# Designing a nanobody against RraB

The target is the ribonuclease E inhibitor RraB from Pseudoalteromonas: MQFPDDDTGHMLQQIHDEGVDLTGFHTLDFFILFEKQEHAISYQEALKSSELSADSQLGTCPDTGVFEVKVSIKMVPQHDVIMDTEAYLESLADKHNGYGDGWGLMA

The starting nanobody, numbered sequentially along its chain, is: EVQLVESGGGLVQAGGSLRLSCAASGFAVSRNTMYWYRQAPGKQRVVVASIRSDGKTHYSNSVKGRFTISRDNAKNTVYLQMNSLKPEDTAVYYCARLEFKVGEREHHWGQGTQVTVSS

All structures and binding outcomes here are computed predictions, and none has been measured in an experiment.

1. The first mutant changes the binder's R to Y at position 31 and R to H at position 105, and is expected to reduce affinity. In the parent sequence, R31 forms a salt bridge with target D5, and R105 with target E68 and D101. The mutant cannot be placed reliably on the target, plausibly because both replacements give up positive charge beside acidic residues.

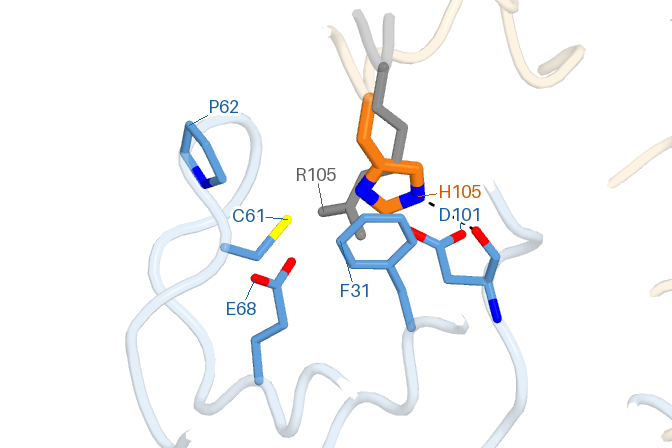
R to H at position 105, with the old side chain gray, the new one orange and target residues, including F31, E68 and D101, blue. The close-ups each come from a single predicted structure, whose polar contacts are dashed; the text counts only contacts that most of the models share.

2. Replacing R with S at both positions 31 and 105 is also expected to hurt. No dependable binding geometry emerges. Serine is short and neutral, so it can reproduce neither the salt bridges nor, probably, the arginines' packing against target H10 and F31.

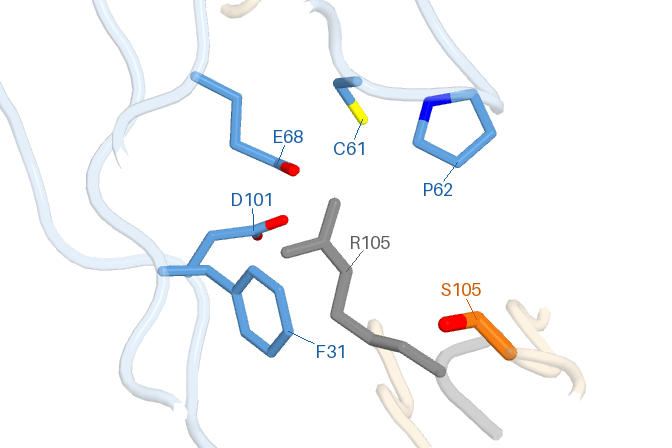
R to S at position 105, overlaid on the parent's pose near target F31, E68 and D101.

3. Together, F to I at position 100 and R to K at position 105 are expected to enhance affinity greatly. I100 keeps phenylalanine's contacts with target M11 and W103, and trades G104 for F31 and G102. K105 still lies against target F31 and pairs with E68 and D101. Elsewhere, binder S53 gains a hydrogen bond to target D7, while binder H107 loses one to target D101. Isoleucine may fit this hydrophobic patch better, but either replacement could be responsible. This mutant becomes the parent sequence.

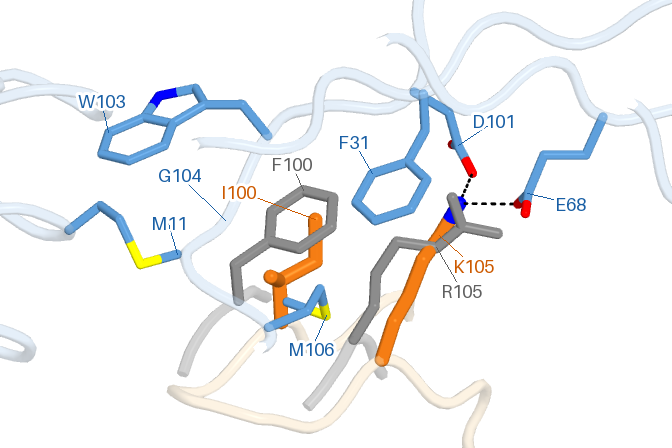
F to I at position 100 and R to K at position 105, with target M11, F31, E68, D101 and W103.

4. Changing K to E at position 56 and H to M at position 58 is expected to hurt badly. The parent's H58 rests against target Y99, while its K56 has no consistent partner. The mutant finds no convincing placement, perhaps because it loses ring packing and brings negative charge toward an acidic surface.

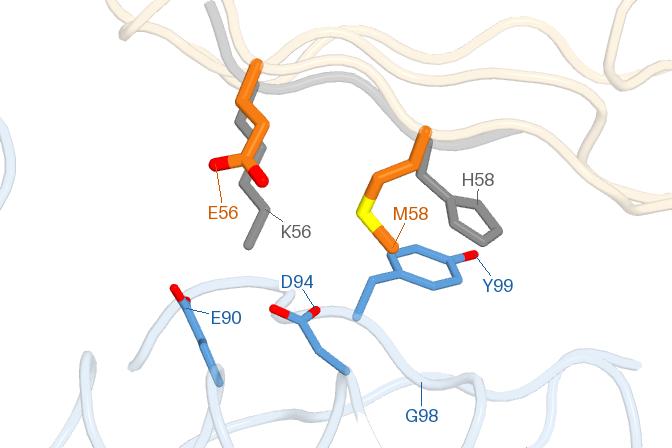
K to E at position 56 and H to M at position 58, overlaid on the parent's pose near target E90, D94 and Y99.

5. The next pair, T to I at position 57 and H to R at position 107, is expected to help. Position 57 makes no lasting target contact before or after. H107 has none in the current parent either, whereas R107 forms a salt bridge with target D101, suggesting that a longer, reliably charged side chain suits this spot. Binder Y35 also gains packing against target Y99, and binder K56 a salt bridge with target E90. Neither replacement is tested alone, and both join the parent sequence.

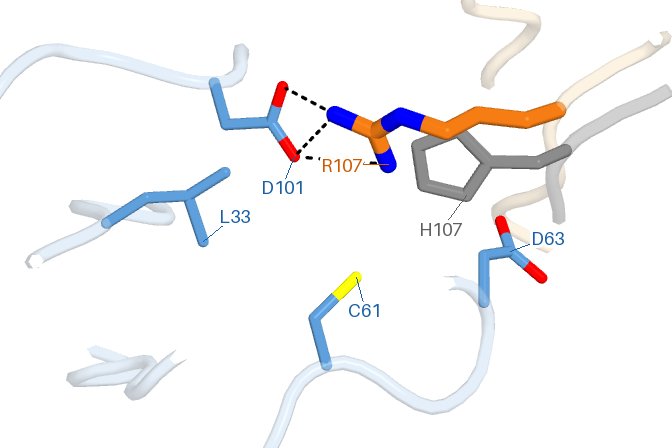
H to R at position 107, with target L33, D63 and D101.

6. With I to L at position 100 and V to N at position 102, affinity is expected to fall sharply. The parent's I100 sits against target M11, G102 and W103, and its V102 against Q14, I15 and E18 on a target helix. The mutant's placement is too uncertain to read contacts from. Leucine's different branching or asparagine's polarity may spoil the fit.

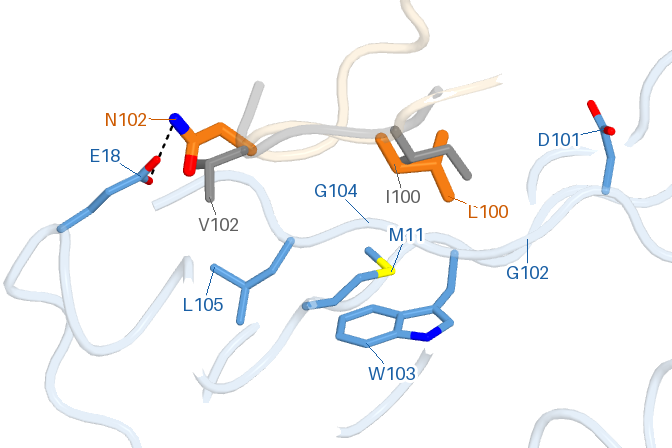
I to L at position 100 and V to N at position 102, with target M11, E18 and W103.

7. A mutant with Y to F at position 35 and S to P at position 53 is expected to reduce affinity. Y35 packs against target Y99 and hydrogen bonds to D101, but F35 only grazes them. P53 touches target D7 without serine's hydrogen bond. Each replacement removes a bonding hydroxyl, which probably accounts for the cost.

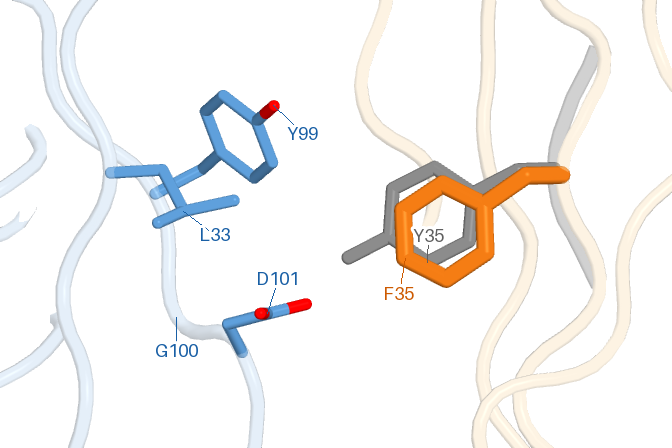
Y to F at position 35, with target L33, Y99 and D101.

8. Combining R to F at position 52 with K to E at position 56 is expected to hurt severely. In the parent sequence, R52 pairs with target E86 and E90, and K56 with target E90. The mutant has no trustworthy pose. Removing one positive charge and reversing the other likely turns attraction to this acidic helix into repulsion.

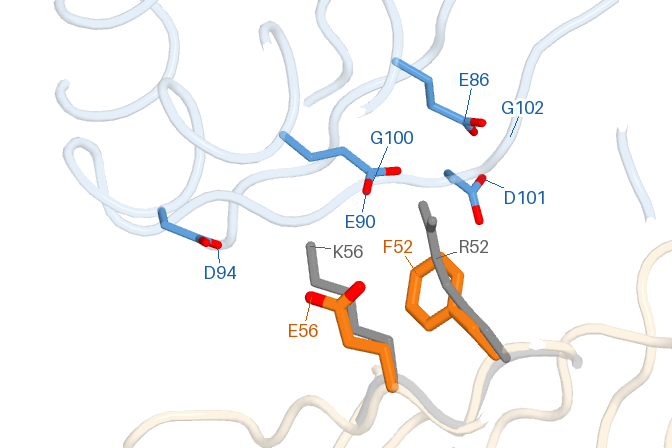
R to F at position 52 and K to E at position 56, overlaid on the parent's pose near target E86, E90 and D94.

9. The replacements L to I at position 98 and K to G at position 101 are expected to reduce affinity greatly. I98 loses leucine's packing against target D101. Binder G101 gains a backbone hydrogen bond with target L105, which lysine only brushed. Farther away, binder R31 loses its salt bridge, binder Y35 and V47 leave target Y99, and binder D54 approaches the like-charged target D7. These scattered changes suggest an unfavorable shift of the whole interface.

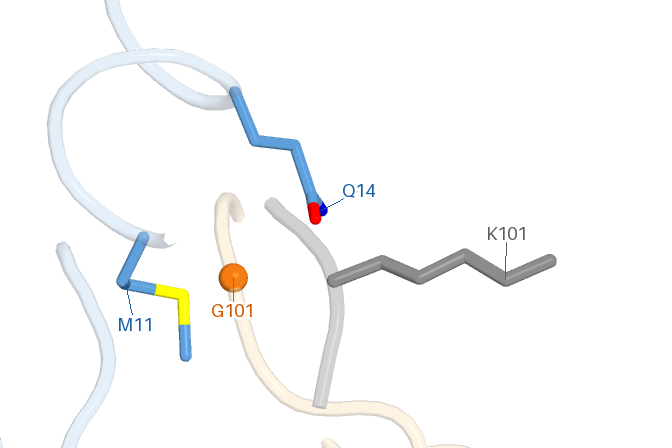
K to G at position 101, with target M11 and Q14.

10. Changing L to K at position 98 and E to V at position 106 is expected to hurt considerably. K98 keeps the packing against target D101 and adds a salt bridge and a hydrogen bond there. However, binder K105 loses its own bridge to that aspartate, and binder V102 its backbone hydrogen bond to target Q14. The lysines may compete for one partner, although position 106 could matter too, despite having no regular target contact in either form.

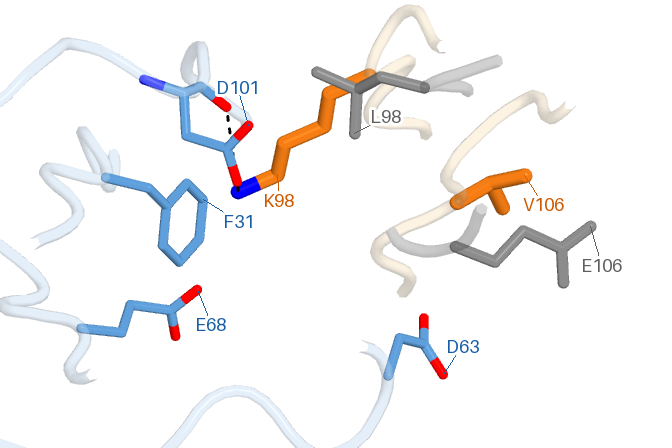
L to K at position 98 and E to V at position 106, with target F31, D63, E68 and D101.

11. For S to N at position 53 and K to Y at position 56, a large loss of affinity is expected. The hydrogen bond from position 53 moves from target D7 to D6, and Y56 leans on target E90 without lysine's salt bridge. Binder R31 rearranges its contacts, while binder V102 and G103 lose backbone hydrogen bonds. The new contacts apparently do not repay these losses.

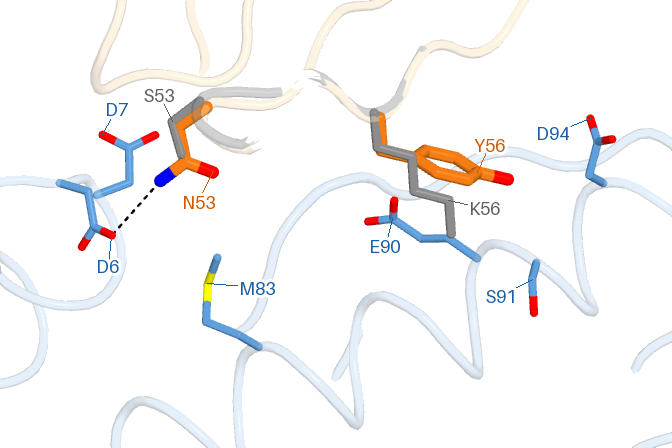
S to N at position 53 and K to Y at position 56, with the parent overlaid on the mutant's pose near target D6, D7 and E90.

12. Pairing K to N at position 105 with R to V at position 107 is expected to hurt badly. The parent uses these residues for salt bridges to target D101 and, through position 105, E68. No reliable complex is predicted with the neutral replacements, consistent with this acidic patch needing positive partners.

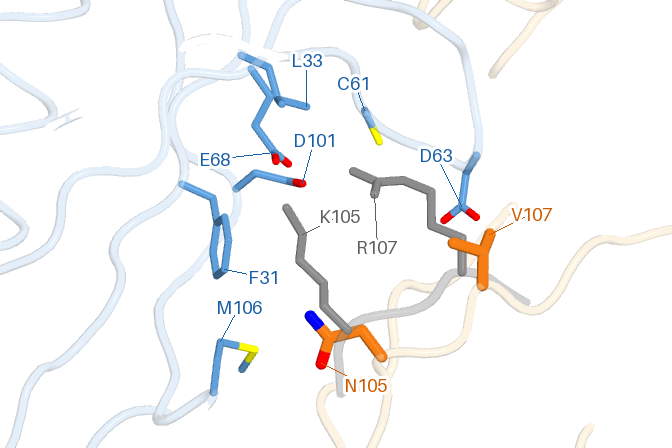
K to N at position 105 and R to V at position 107, overlaid on the parent's pose near target F31, E68 and D101.

13. A mutant carrying R to H at position 31 and Y to V at position 35 is expected to reduce affinity. H31 gives up arginine's contacts with target D5 and H10 and only skims D7. V35 loses tyrosine's hold on target Y99 and D101, and binder V47 also leaves that target tyrosine. Both new side chains may be too short to reach the old partners.

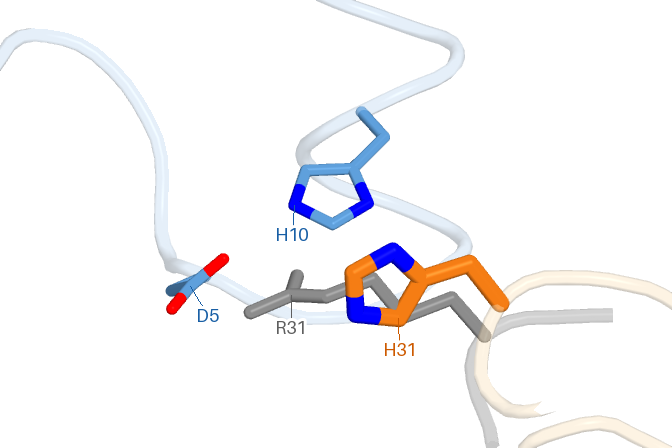
R to H at position 31, with target D5 and H10.

14. Switching R to Y at position 52 and K to L at position 105 is expected to reduce affinity steeply. The parent's salt bridges from these positions, to target E86 and E90 and to E68 and D101, become impossible, and the mutant's pose is uncertain. Aromatic or aliphatic bulk seems a poor substitute for charge.

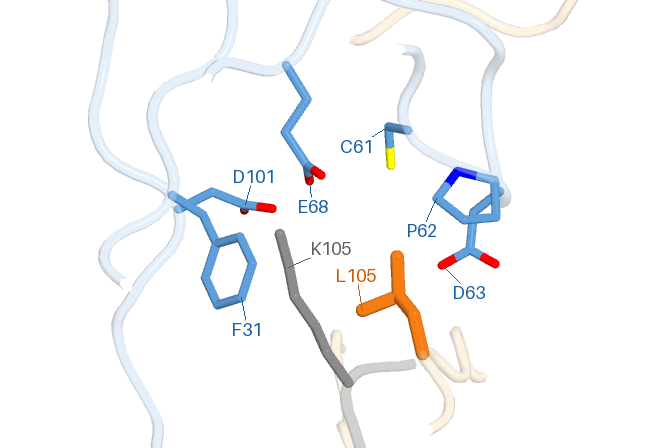
K to L at position 105, overlaid on the parent's pose near target F31, E68 and D101.

15. Introducing G to Y at position 103 and R to Y at position 107 is expected to hurt greatly. Y103 packs against target L105, M106 and A107 but lacks glycine's backbone hydrogen bond to L105. Binder Y107 touches target D63 and D101, exchanging the salt bridge for a hydrogen bond. Binder V102 also loses its bond to target Q14. Extra packing appears not to make up for the lost charge and backbone bonds.

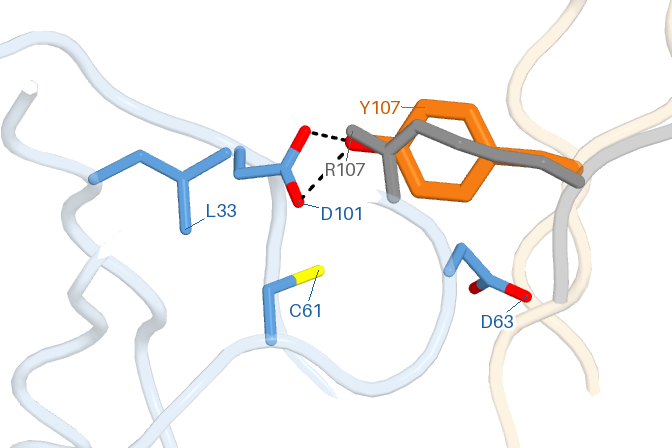
R to Y at position 107, with target L33, D63 and D101.

16. The combination of S to N at position 53 and I to Y at position 100 is expected to reduce affinity sharply. N53 hardly reaches target D7, serine's hydrogen bond partner, and binder Y35 loses its packing against target Y99. Y100 meets the same target residues as isoleucine, so the contacts do not show whether its ring adds to the cost.

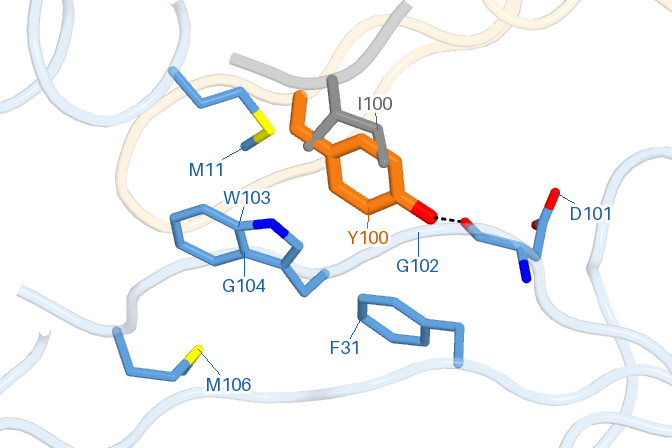
I to Y at position 100, with target M11, G102 and W103.

The best design is mutant 5, which carries T to I at position 57, F to I at position 100, R to K at position 105 and H to R at position 107. It is expected to bind far better than the starting nanobody, though its modelled interface is only moderately certain.

Its sequence is: EVQLVESGGGLVQAGGSLRLSCAASGFAVSRNTMYWYRQAPGKQRVVVASIRSDGKIHYSNSVKGRFTISRDNAKNTVYLQMNSLKPEDTAVYYCARLEIKVGEKERHWGQGTQVTVSS

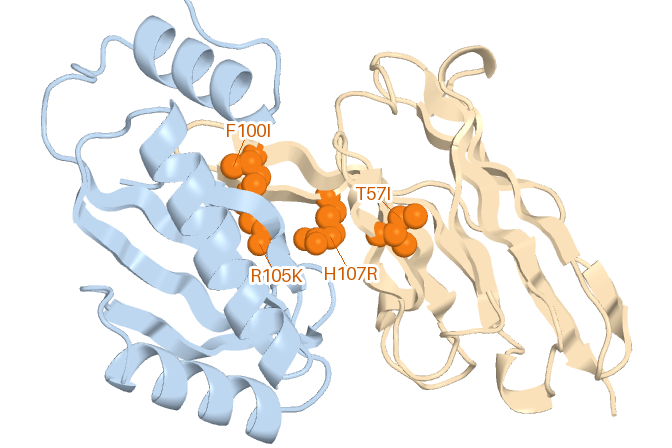
The final complex, with the target pale blue, the binder pale orange and side chains that differ from the start as orange spheres.

Against RraB, the predictions favor positive side chains matched to acidic residues: binder R31 to target D5, binder R52 and K56 to the target helix bearing E86 and E90, and binder K105 and R107 to the target's E68 and D101 patch. They also favor compact, branched hydrophobic residues, with binder I100 on target M11 and W103 and binder V102 beside target I15. The binder's Y35 and S53 hydroxyls and G103 backbone add hydrogen bonds, while its Y37, V47, H58, L98 and W109 supply packing.

The changes to avoid are neutralizing or reversing those charges, removing the hydroxyls, crowding another lysine onto target D101, and putting bulky or polar residues at binder positions 100, 102 and 103. Because every mutant carries two replacements, the predictions support this overall pattern more firmly than any single residue choice.